Engineer: The target is a DNA-binding protein from Actinomycetes, or possibly one domain of it: MSTERASTPDTTRSRSRKSSPQPTLADIRKWPATVSVPKAASAIGCSKSHLHERIKRGDSPVKTIPLGTRHVVITADLVRLLSGAPSLGSEETQQAA

The starting design is an 85-residue minibinder: SRLARRLRRMRRRTARIAAKHRRHPRLLAALRYVLRRAENIYRASGGSEEGLEITLQYIAAWKEIAREIRAADGEEEEEEEEEED

Predicted structure:
């Protein structure tokens, strides 16, 4: 009776992200008036896939605007979010237009 | 002030856009949202430089959304370059 356990943890090297560094608030203030969802995700510090999922659930920390076939985020809303003006991250965002 | 007058003009234009382009309720809601944000920041800022910059960013977003609403209804560009301060 031998016990051969070959359970290895799931340590695949995932998440190798060569993404750019997170922009500062000063950087974001210089952005165009609207930015893509991926760019907004970088400002928030999450992946674009993560932000897309939150938008789908109605759980996004920022309002998105449907411009043509894509969605954009208002840069000034990111500035306010990240500077701590309204609540950050932990409120139940609605207003999915 | 000049910015206050600009915001009042934008409010009137927003109403005209909404009356003309009724088929785009989500874009119209976004247009109204951005106008409201611009007005609120302007009032709260008390004229501070940072608040005015944020107000101008919302105004720029308003222009982009208005342009998209017109494009969605097949309108070409219009003449809105009247007085850009």
């Amino acid at each position: 009776m031998s016990t051969e356990r070959a359970s290895t943890p799931d340590t695949t090297r995932s998440r190798s992200r060569k993404s750019s560094p997170q922009p500062t608030l000063a950087d974001i203030r210089k952005w165009p008036a609207t930015v893509s969802v991926p760019k907004a995700a970088s400002a928030i510090g999450c992946s674009k896939s993560h932000l897309h999922e939150r938008i789908k659930r109605g759980d996004s920390p920022v309002k998105t605007i449907p411009l043509g076939t894509r969605h954009v985020v208002i840069t000034a809303d990111l500035v306010r979010l990240l500077s701590g003006a309204p609540s950050l991250g932990s409120e139940e965002t609605q207003q999915a237009a | 002030s000049r910015l206050a007058r600009r915001l009042r003009r934008m409010r009137r234009r927003t109403a005209r856009i909404a009356a003309k382009h009724r088929r785009h309720p989500r874009l119209l809601a976004a247009l109204r949202y951005v106008l409201r944000r611009a007005e609120n920041i302007y009032r709260a800022s008390g004229g501070s430089e940072e608040g005015l910059e944020i107000t101008l960013q919302y105004i720029a977003a308003w222009k982009e959304i208005a342009r998209e609403i017109r494009a969605a209804d097949g309108e070409e560009e219009e003449e809105e370059e009247e007085e850009e301060d």

Where does it sit?

Analyst: Its second and third helices cover the target's strand residues Ile65, Pro66, Leu67 and Ile74, and a helical patch with Ala76, Asp77 and Arg80. Target loops, including Thr34 and Lys63, border the site. Structures and binding outcomes here are all computed, not measured. Each candidate mutates the incumbent, the best binder so far, and is compared with it.

Engineer: Would I regret ordering methionine in place of Arg37 with aspartate in place of Glu64?

Analyst: Probably; predicted binding gets far worse, with no reliable pose. On helix 2, Arg37 forms a salt bridge with target Asp77, which neutral methionine cannot do. On helix 3, Glu64 hydrogen-bonds to target Thr34, and aspartate has less reach. Either could matter, and the starting design stays.

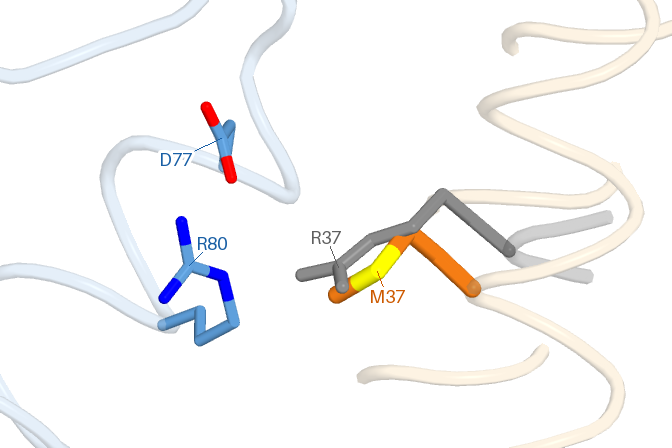
Methionine in place of Arg37 near target Asp77 and Arg80, with the old side chain gray, the new one orange and target residues blue. Here and below, any dashes link polar atoms that lie close in one sampled model; a bond that most other predictions lack is treated as absent in the text.

Engineer: What are tryptophan in place of Ala30 and phenylalanine in place of Ala61 likely to do to binding?

Analyst: Likely diminish it greatly; no convincing complex forms. Ala30, on helix 2, rests against target Ile65, while Ala61, on helix 3, grazes target Ala33, Thr34 and Ile74. Large rings probably lack room at one or both positions.

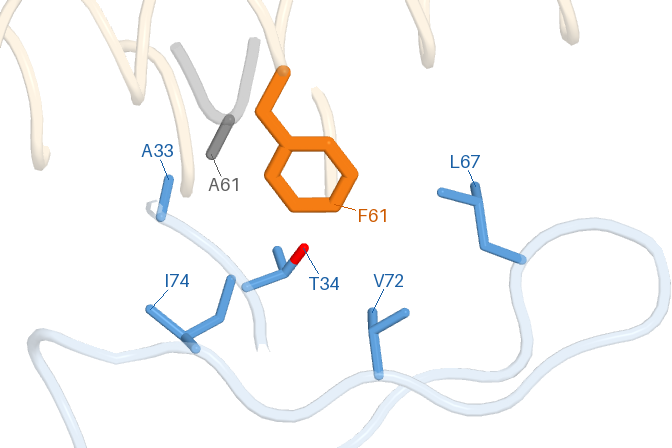
Phenylalanine in place of Ala61, with target Ala33, Thr34 and Ile74.

Engineer: Does arginine in place of Tyr33, with valine in place of Ile54, sacrifice binding strength?

Analyst: Yes, a great deal of predicted strength. Tyr33, on helix 2, packs against target Lys63, Ile74 and Asp77 and hydrogen-bonds to that aspartate. Arginine loses these contacts and brings a positive charge near Lys63, plausibly repelling it. Val54, on helix 3, gains packing on target Arg80, but the pair is dropped.

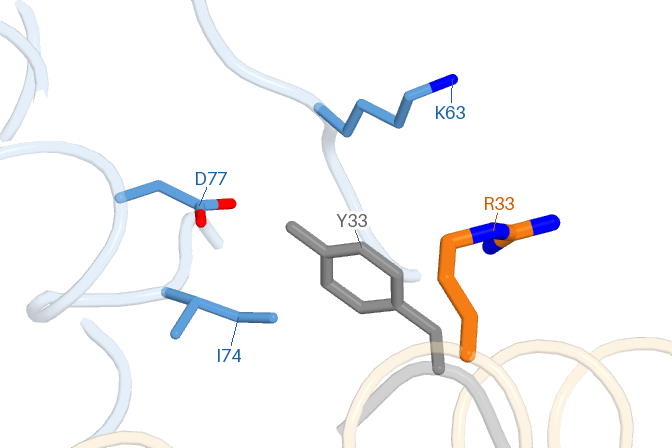
Arginine in place of Tyr33, with target Lys63, Ile74 and Asp77.

Engineer: Is aspartate in place of Tyr33, with arginine in place of Tyr58, an order I'd regret?

Analyst: Probably; modelled binding is far worse and the pose uncertain. Tyr58, on helix 3, lies against target Ile74, Ala76 and Asp77, giving Asp77 another hydrogen bond. Both rings disappear, and aspartate at 33 might also repel Asp77.

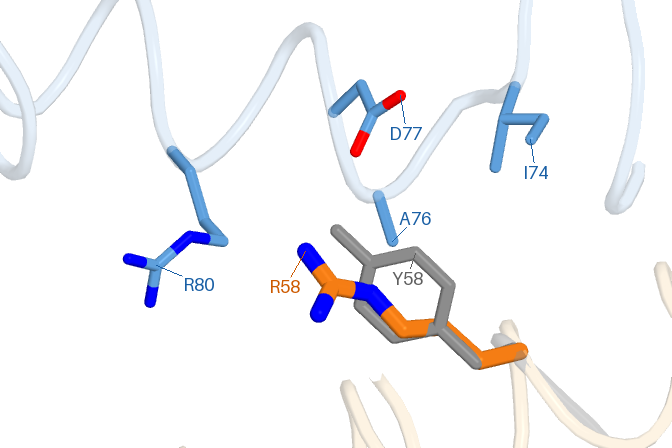
Arginine in place of Tyr58, overlaid on the incumbent's pose, with target Ile74, Ala76, Asp77 and Arg80.

Engineer: What should valine in place of Ala18 and alanine in place of Glu68 do to binding?

Analyst: Likely next to nothing, so the incumbent stays. Position 18, on helix 1, has no lasting target contact either way. Glu68, on helix 3, packs against target Leu67 and hydrogen-bonds to the backbone of target Gly68. Alanine only brushes Leu67, suggesting those contacts are dispensable.

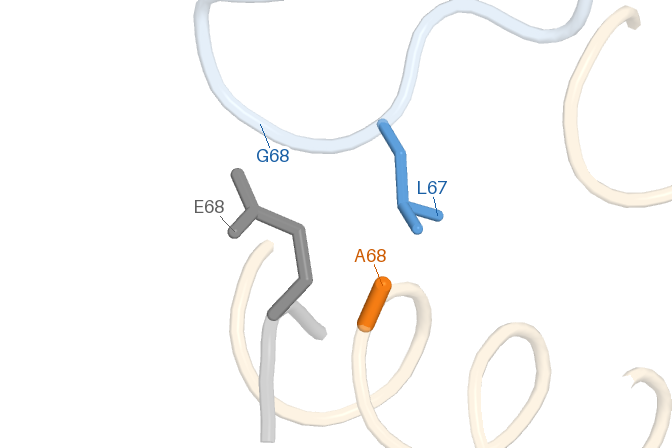
Alanine in place of Glu68, with target Leu67 and Gly68.

Engineer: Do arginine in place of Glu50 and leucine in place of the binder's Ile65 cost binding strength?

Analyst: Yes, predicted strength falls. Both sit on helix 3. Reversing the charge at 50 removes a salt bridge with target Arg29. Leu65 still skims the target's own Ile65 but loses a light touch on target Leu67. Either may contribute, and new contacts from binder Glu64 to target Ala33 don't rescue the pair.

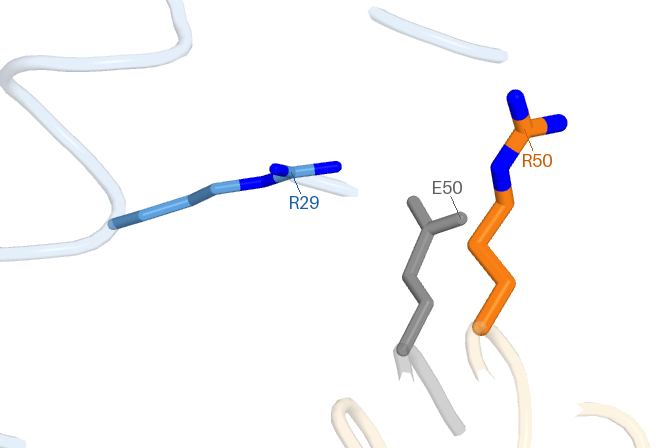
Arginine in place of Glu50, with target Arg29.

Engineer: Would I regret histidine in place of Tyr58 with arginine in place of the binder's Ile65?

Analyst: Probably; predicted binding is much worse, without a dependable pose. Histidine's shorter ring may not both cover target Ile74 and reach Asp77. Arginine also brings charge beside the target's nonpolar Ile65 and Leu67.

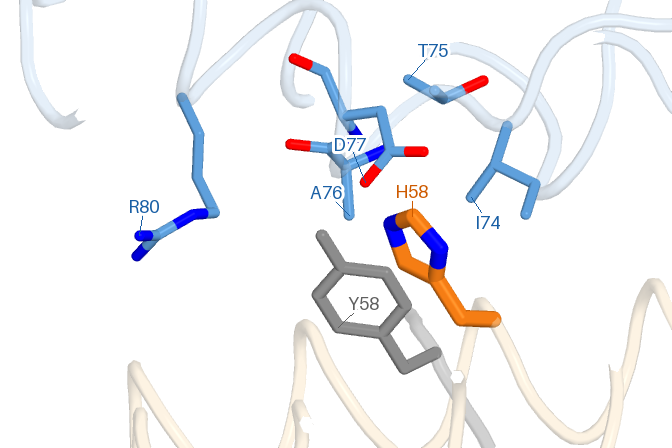
Histidine in place of Tyr58, overlaid on the incumbent's pose, with target Ile74, Ala76, Asp77 and Arg80.

Engineer: What's the likely effect of lysine in place of both Tyr33 and Tyr58?

Analyst: Likely a severe loss of binding, with no settled pose. Lysines could in principle pair with target Asp77, but flexible, charged chains seem poor substitutes for rings packed against target Ile74.

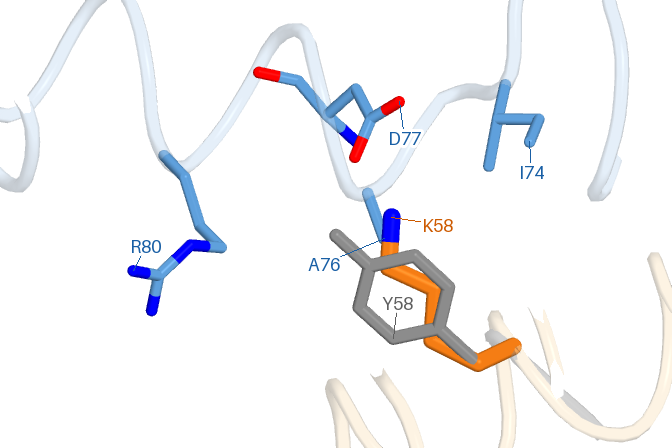
Lysine in place of Tyr58, overlaid on the incumbent's pose, with target Ile74, Ala76, Asp77 and Arg80.

Engineer: Does valine in place of Ile41, with phenylalanine in place of Tyr58, give up binding strength?

Analyst: Yes, predicted strength drops sharply. Phenylalanine keeps the packing on target Ile74, Ala76 and Asp77 but has no hydroxyl to bond with Asp77. On helix 2, the shorter Val41 loses contact with target Arg80. Keeping the ring isn't enough here, though the two losses can't be separated.

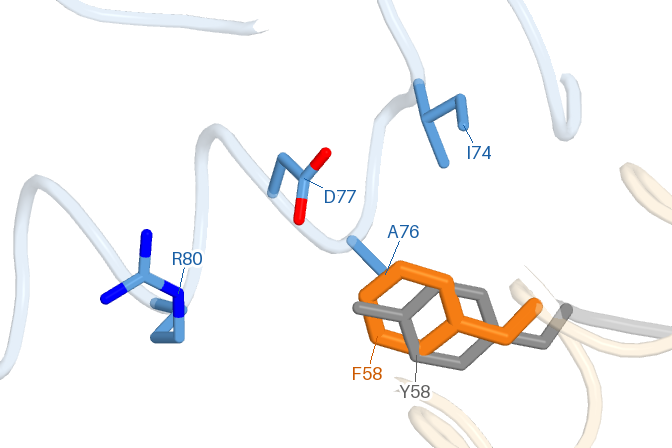
Phenylalanine in place of Tyr58, with target Ile74, Ala76, Asp77 and Arg80.

Engineer: Are methionine in place of Leu27 and glycine in place of Ala30 mutations I'd regret ordering?

Analyst: No, predicted binding improves, and this becomes the incumbent. On helix 2, Leu27 only grazes the target strand, whereas methionine packs against its Leu67. Gly30 keeps just a light touch on target Ile65. The pose shifts: binder Ala61 now packs on target Ile74, Tyr33 stops doing so, and Glu50 and Gln57 lose their bonds to target Arg29. A flexible side chain and a smaller neighbor may together let the helix settle better.

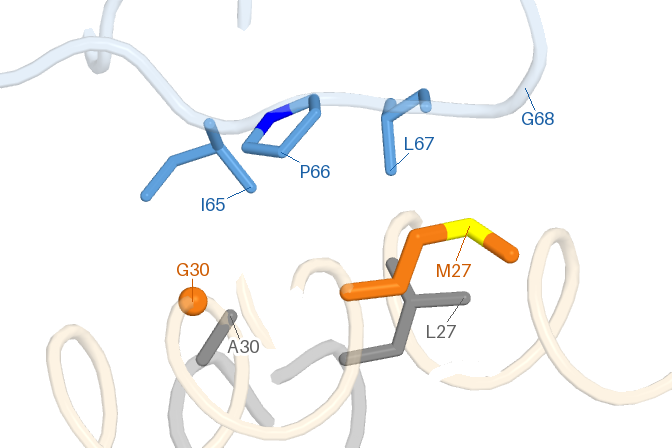
Methionine in place of Leu27 and glycine in place of Ala30, with target Ile65, Pro66, Leu67 and Gly68.

Engineer: What is valine in place of both Ala18 and Ala66 likely to do?

Analyst: Likely nothing much to binding. Neither position 18 nor 66, on helix 3, holds a target contact before or after. Binder Glu50 regains its salt bridge with target Arg29 and Ile54 packs on target Arg80, without evident benefit. The valines aren't kept.

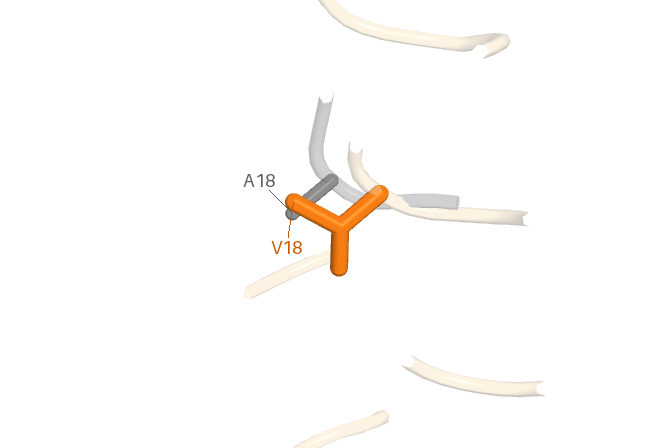
Valine in place of Ala18, with no target residue close enough to draw.

Engineer: Do threonine in place of Ala44 and aspartate in place of Glu64 sacrifice binding strength?

Analyst: No, predicted strength is roughly preserved, and the incumbent stands. Position 44, on helix 2, stays clear of the target. Asp64 loses the hydrogen bond to target Thr34, so that bond appears optional. This points toward Arg37 as the costly loss in the first candidate, although the background differs.

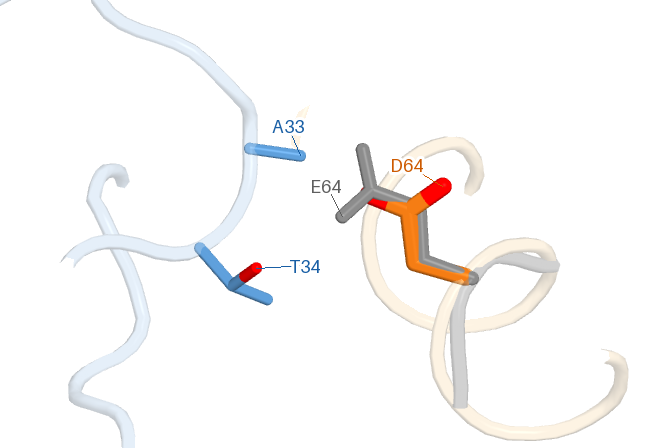
Aspartate in place of Glu64, with target Ala33 and Thr34.

Engineer: Would I regret ordering alanine in place of Arg26 with methionine in place of Tyr33?

Analyst: Probably; modelled binding gets worse. On helix 2, alanine still packs against target Pro66, as Arg26 does. Methionine packs on target Lys63 and Ile65 but gives up tyrosine's packing and hydrogen bond with Asp77, the likelier cause.

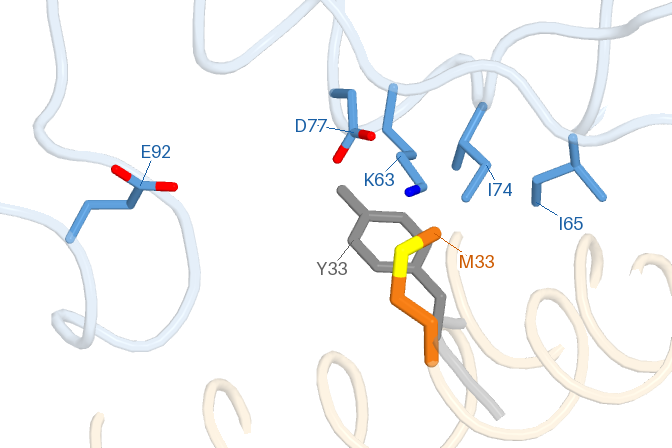
Methionine in place of Tyr33, with target Lys63, Ile65, Ile74 and Asp77.

Engineer: What are arginine in place of Tyr58 and valine in place of Ala60 likely to do to binding?

Analyst: Likely diminish it drastically, leaving no trustworthy pose. Ala60, on helix 3, only brushes target Ala33, and valine might crowd it. Losing Tyr58's packing and its bond to target Asp77 is the stronger suspect, since every candidate lacking that tyrosine fares badly.

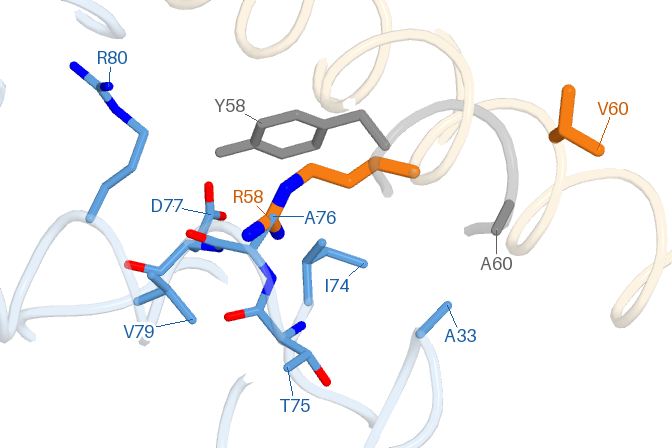
Arginine in place of Tyr58 and valine in place of Ala60, overlaid on the incumbent's pose, with target Ala33, Ile74, Asp77 and Arg80.

Engineer: Does arginine in place of Ala44, with tyrosine in place of Ala61, cost binding strength?

Analyst: Yes, the predicted loss is large, and no clear pose emerges. Ala44 has no lasting target contact, whereas Ala61 fits against target Ile74. As with phenylalanine, a ring at 61 probably won't fit, though neither ring appears as a lone mutation.

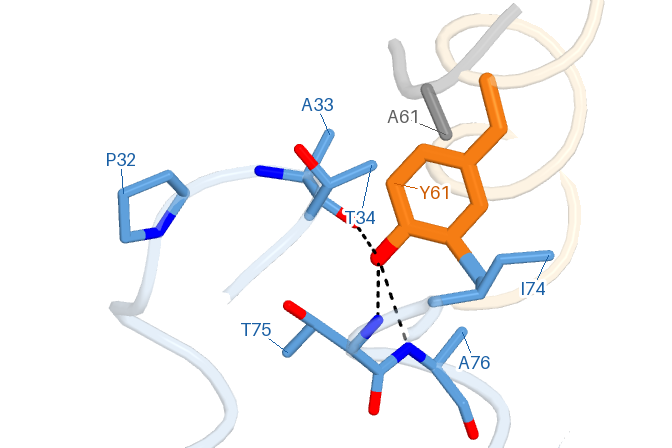
Tyrosine in place of Ala61, with target Ala33, Thr34, Ile74 and Ala76.

Engineer: Is isoleucine in place of Met27, with phenylalanine in place of Tyr33, something I'd regret?

Analyst: Probably; predicted binding declines. Isoleucine keeps the packing on target Leu67. Phenylalanine packs against target Lys63 and Ile74 but loses Asp77, which suggests the hydroxyl matters. Binder Ala61 also trades target Ile74 for Ala33, and binder Ile65 stops packing on Leu67, so the cause may be shared.

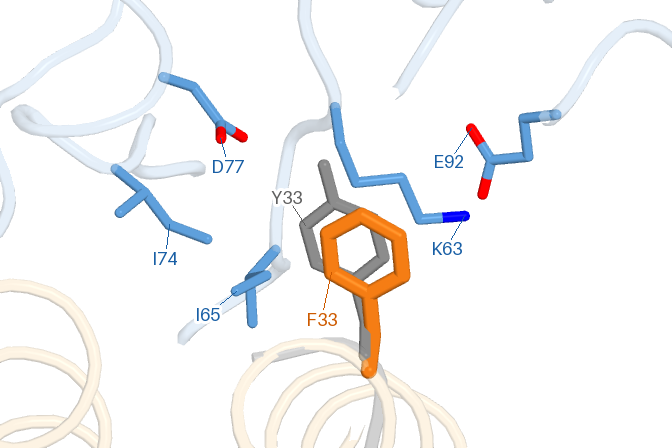
Phenylalanine in place of Tyr33, with target Lys63, Ile65, Ile74 and Asp77.

Engineer: What should methionine in place of Arg26 and serine in place of Asn40 do to binding?

Analyst: Likely very little, so neither is kept. Methionine maintains the packing on target Pro66, which apparently needs no charge. Asn40, on helix 2, only just reaches target Glu91, and serine loses that faint contact.

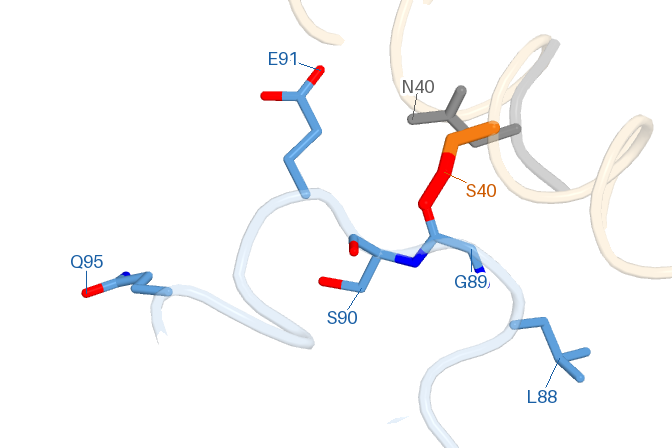
Serine in place of Asn40, with target Leu88, Gly89 and Glu91.

Engineer: Do arginine in place of Asn40 and glutamate in place of Ile54 sacrifice binding strength?

Analyst: No, predicted strength improves, and both enter the incumbent. Arg40 reaches a target loop, packing on Leu88 and Glu91, hydrogen-bonding to Leu88's backbone and forming a salt bridge with Glu91. Where Ile54 merely grazes target Arg80, glutamate packs against it and forms another salt bridge. Matching both target charges plausibly explains the gain, though each mutation's share is unknown.

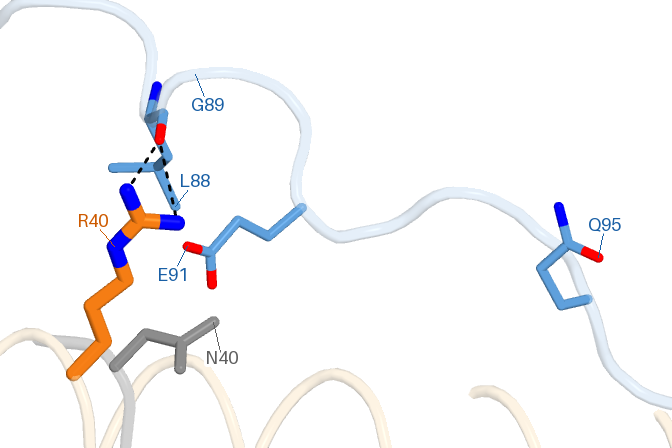
Arginine in place of Asn40, with target Leu88, Gly89 and Glu91.

Engineer: Would I regret asparagine in place of Arg37 with glycine in place of Ala61?

Analyst: Probably; predicted binding is far worse and the pose unresolved. Asparagine can't keep the salt bridge with target Asp77, which seems worth having despite Arg37's closeness to the like-charged target Arg80. Glycine removes the methyl packed against target Ala33 and Ile74 and may loosen helix 3. The incumbent stays.

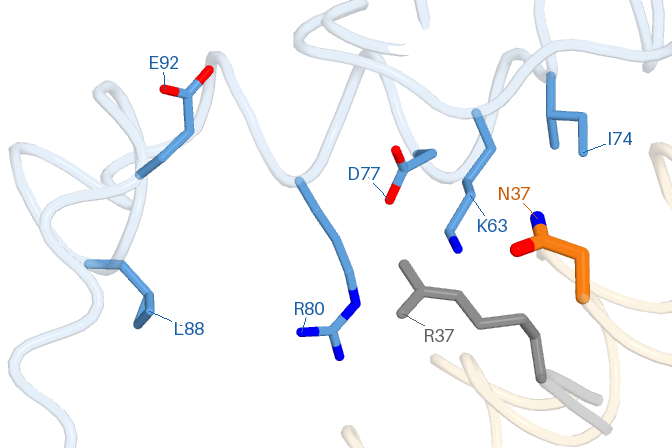
Asparagine in place of Arg37, with target Lys63, Asp77 and Arg80.

Engineer: Which design is best overall?

Analyst: The one carrying Met27, Gly30, Arg40 and Glu54. It is predicted to bind far better than the start, with a confidently modelled interface: SRLARRLRRMRRRTARIAAKHRRHPRMLAGLRYVLRRAERIYRASGGSEEGLEETLQYIAAWKEIAREIRAADGEEEEEEEEEED

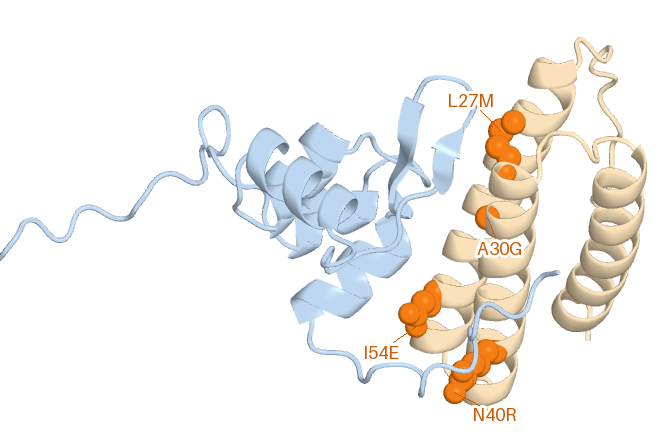
The whole final complex, with the target pale blue, the binder pale orange and side chains that differ from the start as orange spheres.

Engineer: So what does this target want from a binder?

Analyst: The predictions favor surrounding target Asp77 with binder Tyr33, Tyr58 and Arg37: two rings with hydroxyls and a positive charge. They favor nonpolar packing along the target's strands, with Met27 and Ile65 on its Leu67 and Val34 on its Ile74, and small side chains at binder positions 30 and 61, specifically alanine at 61. At the rim, they favor Arg40 facing target Glu91, and Glu54 and Ile41 against target Arg80.

Binder positions 18, 26, 44, 64, 66 and 68 tolerate at least some substitutions. Since mutations come in pairs, individual roles remain inferences, but the predictions argue against replacing either tyrosine, even with phenylalanine, removing the charge at 37, or putting bulky rings at 30 or 61.